Biochemist: The target is a GIY-YIG domain-containing protein from the Patescibacteria group, possibly just one domain of it.

Target sequence: MEGCVYILNTANGNKYIGSTINIERRYNEHAAGKVFSTKNKLPVTLIAFRKFSDVREAAMWEKKYKRSHGQLERDLKKGILVLTPQSKLRPDALPAGQSPLGGARP

Starting binder: NSLSVKEMLFRLIRLMEKRRKEMKKKSKKRDRAIKRLLREVRAAKDDDPDALSNAVDEALDIVSRYFPGDSEVYRAFLELAEALQEWKKKQ

Here is the predicted structure of the unmutated complex.
């Protein structure tokens, strides 16, 4: 059973880290306010995800990223997670007006 | 011979309730999360794949956080998740 770790940006600028068996469905549930943990933090933006062939592995990596935001930031910079078009990149990666997906840089 | 996704969710919740009674550590967060899942499943219509899929995702959060290393609970979850996938393929 495949699974996915995903990263949302919430309204207060914090990151939400979760895992799911279907990322498109789970994001739509969050965005519609159907998810208890994020319904009071709308709007949310899907900024990144990472697919696994085993959902148990996705759950393990969710826990790892929750425990270490440094590990998450490193894996984001390495391109281990897939960035969405809606992600916001740090300005040091791209000039103004560029795609938010420009960063392989620290 | 075949249980619905909703029936399999109830069976998983029942297994989680059994296991939490055997656990030495008490957790109000775990207990509230299981009760919230039960309410969600009870409210979902049998033929509502979106509501039942959300319940399966909430079940994964509970299993991974509060039942780590419990192979029977994980096996029940994987059977549930496969049943959901098969049901959605027929949609």
């Amino acid at each position: 059973m495949e699974g996915c770790v995903y990263i949302l940006n919430t309204a207060n600028g914090n990151k939400y880290i979760g895992s799911t068996i279907n990322i498109e469905r789970r994001y739509n549930e969050h965005a519609a306010g159907k998810v208890f943990s994020t319904k009071n933090k709308l709007p949310v933006t899907l900024i990144a995800f990472r697919k696994f062939s085993d959902v148990r592995e996705a759950a393990m990596w969710e826990k790892k990223y929750k425990r270490s935001h440094g590990q998450l930031e490193r894996d984001l910079k390495k391109g281990i997670l897939v960035l969405t078009p809606q992600s916001k990149l740090r300005p040091d990666a791209l000039p103004a007006g560029q795609s938010p997906l420009g960063g392989a840089r620290p | 011979n075949s249980l619905s996704v909703k029936e399999m969710l109830f069976r998983l919740i029942r297994l989680m309730e059994k296991r939490r009674k055997e656990m030495k550590k008490k957790s109000k967060k775990r207990d509230r999360a299981i009760k919230r899942l039960l309410r969600e499943v009870r409210a979902a219509k049998d033929d509502d794949p979106d509501a039942l899929s959300n319940a399966v995702d909430e079940a994964l959060d509970i299993v991974s956080r509060y039942f780590p290393g419990d192979s029977e609970v994980y096996r029940a979850f994987l059977e549930l998740a496969e049943a959901l996938q098969e049901w959605k393929k027929k949609q």

Structural biologist: Every structure and binding effect here is predicted by computation, not measured at the bench.

Biochemist: Take Leu84Ile, in the binder's fourth helix, where the leucine grazes the target's Arg25. Is it predicted to be favourable or unfavourable for binding?

Structural biologist: Strongly unfavourable. The variant has no reliable modelled pose, so its contacts can't be read. Isoleucine branches next to the backbone and may fit this helix poorly. The starting design remains our template, the best so far.

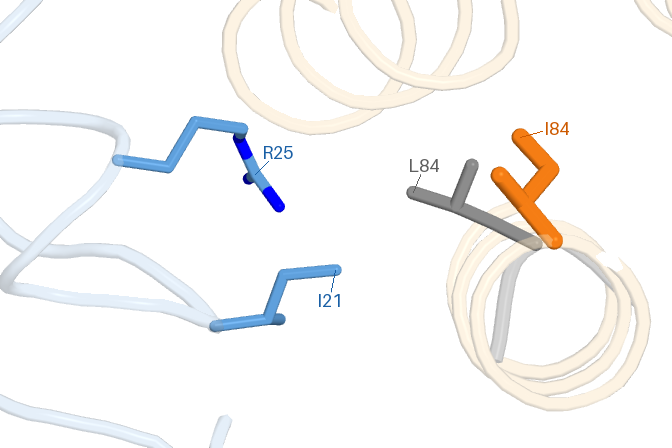
Leu84Ile laid onto the starting pose near the target's Ile21 and Arg25, with the old side chain gray, the new one orange and target residues blue. Dashes in these pictures mark polar contacts in a single prediction; the text follows the consensus of the predictions, so the two can differ.

Biochemist: Tyr74, in the same helix, rests against the target's Arg56. True or false: Tyr74Trp is predicted to bind less tightly than the template.

Structural biologist: False; it is predicted to bind much more tightly, and becomes the template. Tryptophan keeps Arg56 and also reaches the target's Ala59. An aromatic face covering both probably buries more nonpolar surface.

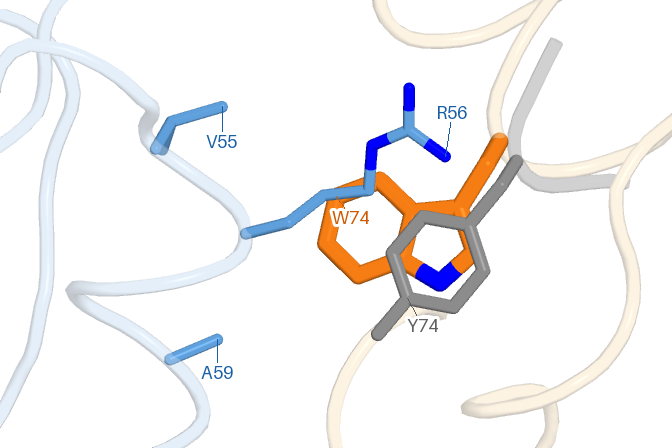
Tyr74Trp beside the target's Val55, Arg56 and Ala59.

Biochemist: Asn54, in the third helix, hydrogen-bonds with the target's Arg26, Glu29 and Lys34, using backbone atoms for the last two. What's the predicted verdict on Asn54Arg: help, hindrance or neither?

Structural biologist: Neither, so asparagine stays. Arginine loses those bonds and lies against Glu29 and the like-charged Lys34. Meanwhile, the binder's Asp57 gains contacts with the target's Thr20 and Ile21, which may compensate.

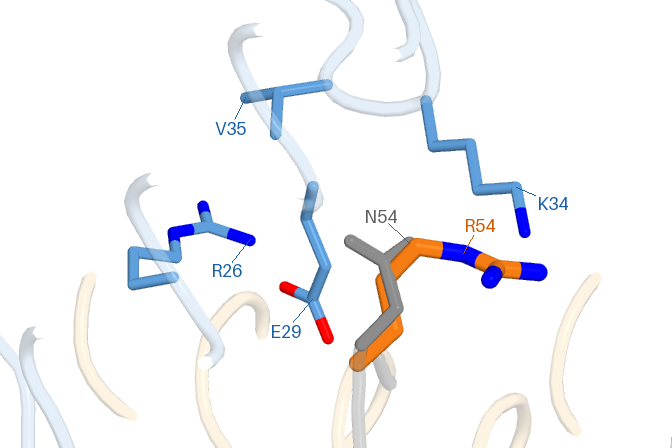
Asn54Arg with the target's Arg26, Glu29, Lys34 and Val35.

Biochemist: Ala81, in the fourth helix, nestles against the target's Met1 and Ile21. Is Ala81Leu a predicted improvement or regression?

Structural biologist: A regression. Leucine extends to the target's Val55, but the binder's Phe77 loses its contact with Ile21. The extra bulk seems to disrupt neighbouring packing.

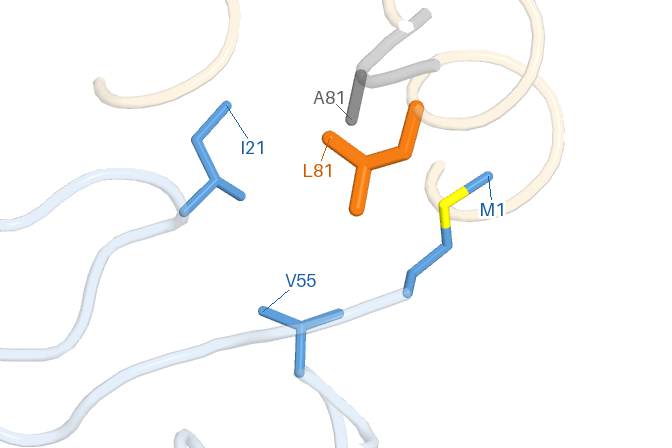
Ala81Leu among the target's Met1, Ile21 and Val55.

Biochemist: One turn along, Gln85 also touches the target's Met1. Say whether Gln85Phe is expected to be favourable or unfavourable.

Structural biologist: Unfavourable. The ring meets Met1 but finds no new partner, and hydrogen bonds shift around the binder's Asn54 and Asp57. It may be too bulky here, though the contacts don't establish that.

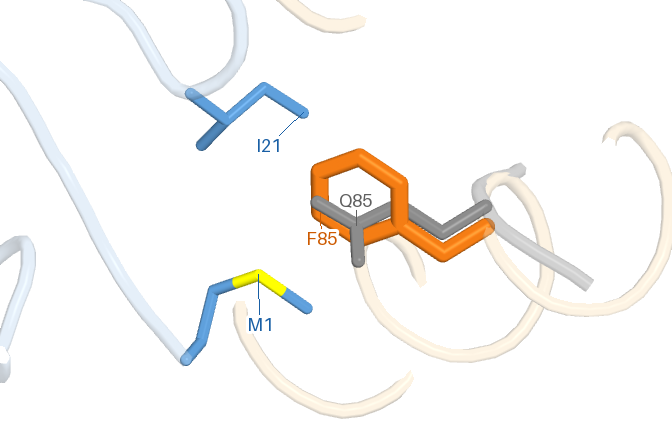
Gln85Phe near the target's Met1 and Ile21.

Biochemist: Arg65, in the third helix, has no lasting target contact in the template. True or false: Arg65Asn weakens predicted binding.

Structural biologist: False; predicted binding strengthens, and this becomes the template. Asparagine only brushes the target's Glu62 and Lys66. In the starting model the arginine sits near Lys66, so removing a repulsive charge is a plausible explanation.

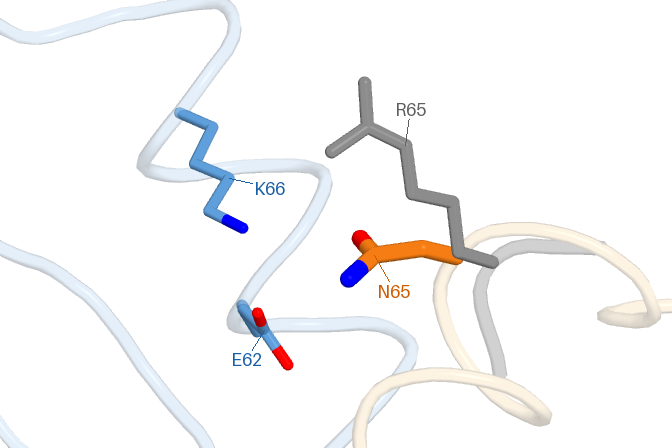
Arg65Asn opposite the target's Glu62 and Lys66.

Biochemist: Ser53, earlier in that helix, sits against the target's Arg25. Does Ser53Thr help, hinder or do neither in the predictions?

Structural biologist: It hinders, badly. Threonine still touches Arg25, and the binder's Lys88 now lies near that like-charged arginine. Those contacts hardly explain so large a loss; perhaps the added methyl crowds the site or strains the helix.

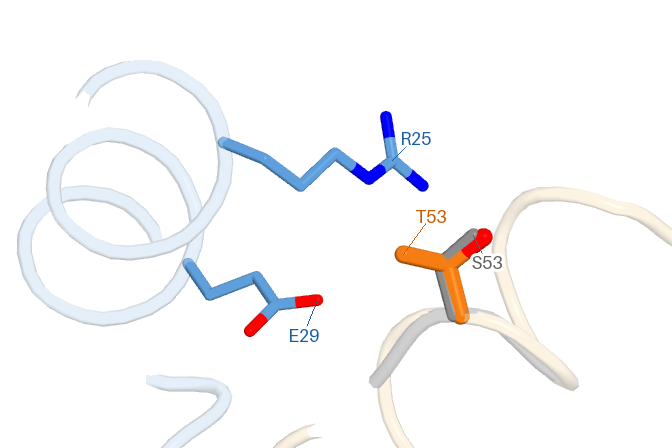
Ser53Thr with the target's Arg25 and Glu29.

Biochemist: Lys88 itself, late in the fourth helix, holds no stable target contact in the template. For modelled binding, is Lys88Glu a step forward or back?

Structural biologist: Forward, and it becomes the template. Glutamate forms a salt bridge with the target's Arg25, while the binder's Asp57 picks up contact with the target's Glu29. The edit both removes a positive charge near Arg25 and adds a negative one; this variant can't separate those effects.

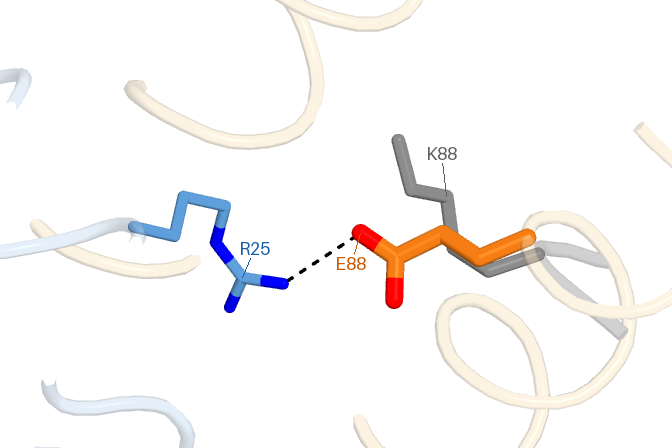
Lys88Glu facing the target's Arg25.

Biochemist: Back to Gln85, lying on the target's Met1. Is Gln85Val favourable or unfavourable for predicted binding?

Structural biologist: Neither; it looks neutral, and glutamine stays. Valine only skims Met1, and the binder's Asn65 gains a hydrogen bond to the target's Lys66. Close contact with Met1 from this position may be worth little.

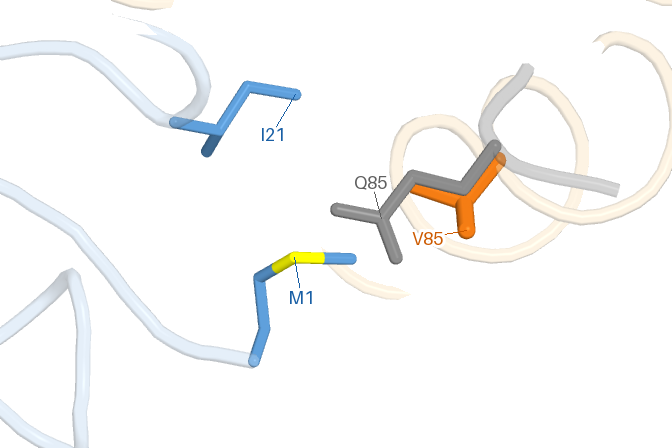
Gln85Val beside the target's Met1 and Ile21.

Biochemist: Glu88 now pairs with the target's Arg25. True or false: Glu88Ala is expected to bind less tightly than the template.

Structural biologist: False; predicted binding is roughly equal. Alanine loses the salt bridge and makes no persistent contact. That suggests the earlier gain comes mainly from removing lysine. An exposed salt bridge competes with water and often adds little. The template keeps glutamate.

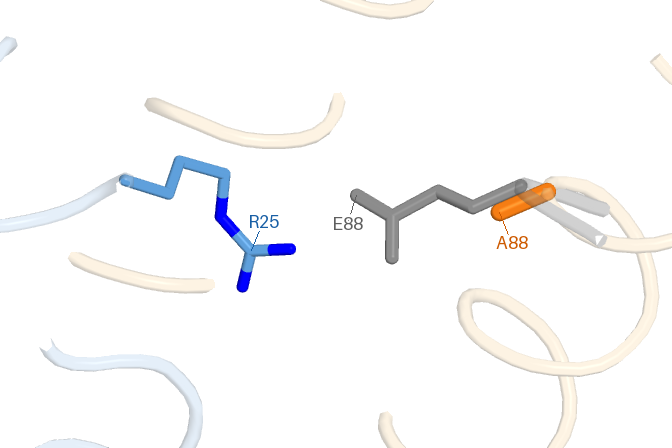
Glu88Ala opposite the target's Arg25.

Biochemist: Leu78, in the fourth helix, contacts the target's Met1 and Arg56. What's the computed verdict on Leu78Met?

Structural biologist: Neither help nor hindrance. Methionine keeps Arg56 and trades Met1 for the target's Val55, apparently an even exchange of nonpolar contact. Leucine stays.

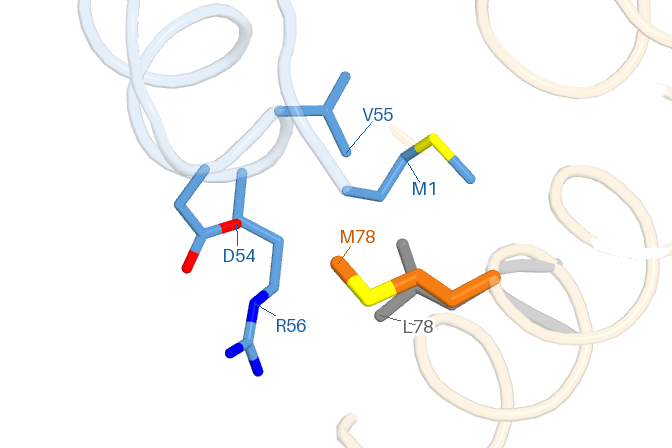
Leu78Met among the target's Met1, Asp54, Val55 and Arg56.

Biochemist: Trp74 covers the target's Arg56 and Ala59. Is Trp74Phe a predicted improvement or regression?

Structural biologist: Neither; it performs on par, and tryptophan stays. Phenylalanine touches both residues, while the binder's Ser64 and Asn65 gain hydrogen bonds to the target's Glu62. So tryptophan's size seems unnecessary. Both rings reach Ala59, unlike tyrosine, whose hydroxyl may be awkward to accommodate.

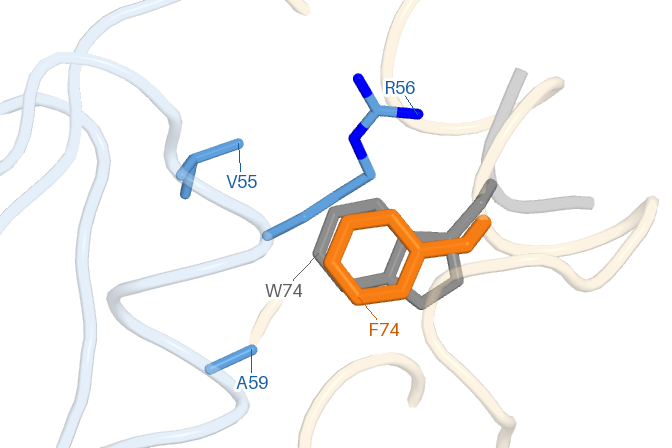
Trp74Phe against the target's Val55, Arg56 and Ala59.

Biochemist: Gln85Asn shortens the side chain resting on the target's Met1. Do the predictions call that favourable or unfavourable?

Structural biologist: They call it neutral, leaving the template unchanged. Asparagine makes only glancing contact with Met1. Since it fares like valine, polarity seems to matter little here.

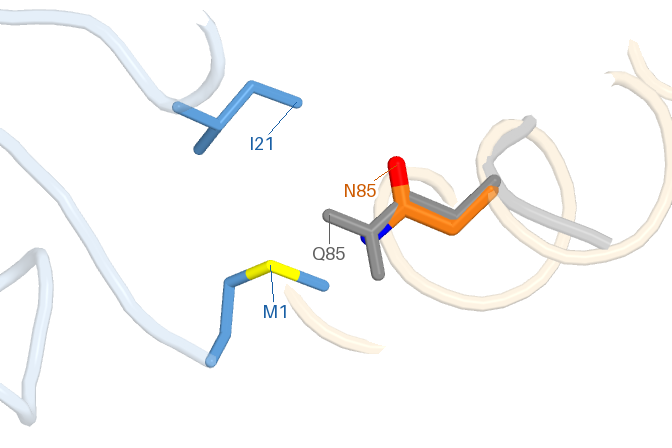
Gln85Asn near the target's Met1 and Ile21.

Biochemist: In the current template, Ala81 touches the target's Met1. True or false: Ala81Arg has weaker predicted binding.

Structural biologist: True, far weaker. Arginine hydrogen-bonds to the backbone of the target's Met1 and Glu2 and reaches Ile21. But the binder's Gln85 loses Met1, and its Asp57 loses the target's Glu29. As with leucine, a larger residue probably disturbs the fit, which extra hydrogen bonds can't repay.

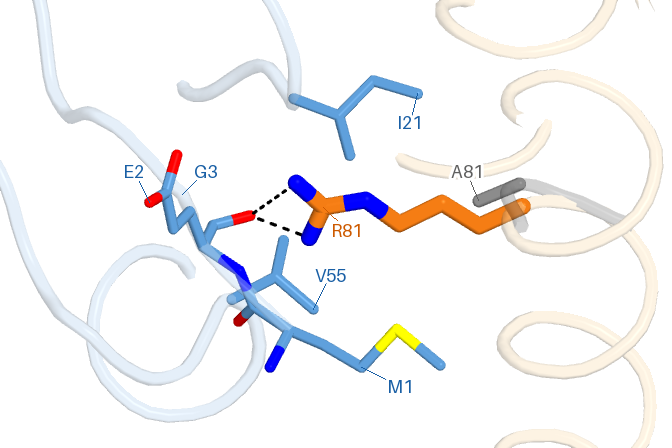
Ala81Arg with the target's Met1, Glu2, Gly3, Ile21 and Val55.

Biochemist: Asp57, in the third helix, forms a salt bridge with the target's Arg25 and touches Arg26 and the like-charged Glu29. Is Asp57Glu expected to help or hinder?

Structural biologist: Neither, really. Glutamate keeps the salt bridge, leaves Glu29 and hydrogen-bonds to the target's Thr20 and the backbone of Ile21. The longer chain's flexibility may cost what those bonds earn. Aspartate stays.

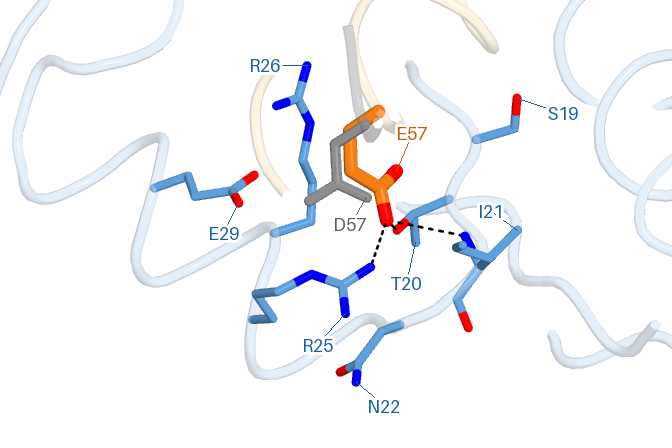
Asp57Glu among the target's Thr20, Ile21, Arg25, Arg26 and Glu29.

Biochemist: Gln85Ser puts a small hydroxyl side chain where glutamine meets the target's Met1. In predicted binding, is that an improvement or a regression?

Structural biologist: Neither; it's level with the template, so glutamine remains. Serine scarcely reaches Met1, again suggesting that this contact is dispensable.

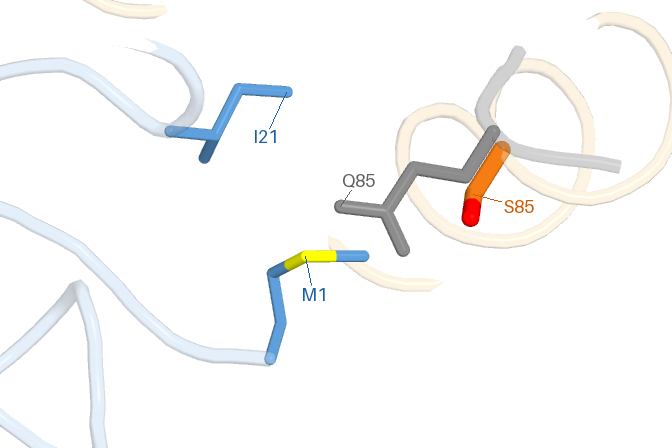
Gln85Ser beside the target's Met1 and Ile21.

Biochemist: Trp74Ile replaces the ring lying across the target's Arg56 and Ala59. Is it favourable or unfavourable for modelled binding?

Structural biologist: Unfavourable, so tryptophan is retained. Isoleucine holds Arg56 but misses Ala59, as tyrosine does. Being hydrophobic appears insufficient; the better residues here span both.

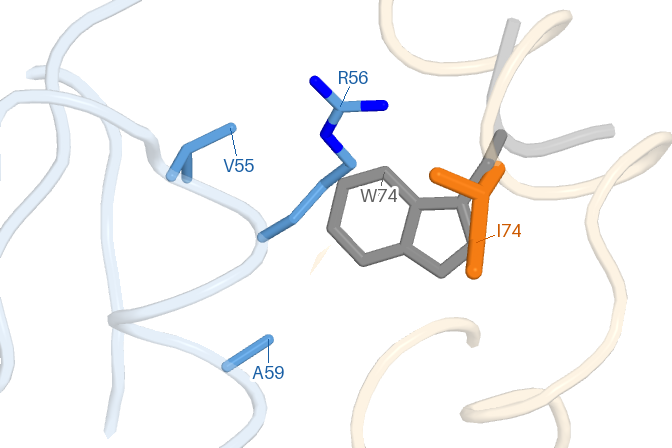
Trp74Ile with the target's Val55, Arg56 and Ala59.

Biochemist: Which design comes out best overall?

Structural biologist: The one carrying Tyr74Trp, Arg65Asn and Lys88Glu. It is predicted to bind far better than the starting design, with a confidently modelled interface.

Final binder: NSLSVKEMLFRLIRLMEKRRKEMKKKSKKRDRAIKRLLREVRAAKDDDPDALSNAVDEALDIVSNYFPGDSEVWRAFLELAEALQEWEKKQ

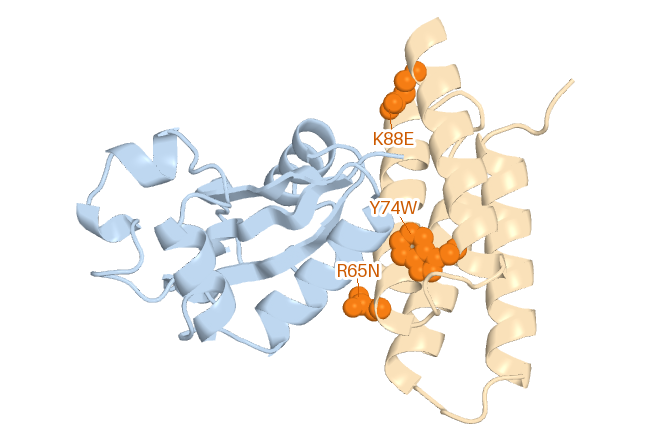
The final complex, with the target pale blue, the binder pale orange and the side chains that differ from the start as orange spheres.

Biochemist: So what does this target want from a binder?

Structural biologist: The predictions favour an interface carried by the binder's third and fourth helices. In the third, Asp57 and Asp61 pair with the target's Arg25 and Arg26, and Leu60 rests on its Thr20 and Val55. Glutamate serves equally at 57, while 60 and 61 are untested. In the fourth, they favour tryptophan or phenylalanine at 74, spanning the target's Arg56 and Ala59, and leucine or methionine at 78.

They also favour keeping the binder's small Ser53 and Ala81, along with Leu84. Position 85 accepts glutamine, valine, asparagine or serine. The things to avoid are bulk at 81, phenylalanine at 85, tyrosine or isoleucine at 74, and the branched replacements at 53 and 84. Positive charge at 65 and 88, facing the target's Lys66 and Arg25, also looks best avoided: asparagine suits 65, and either glutamate or alanine suits 88.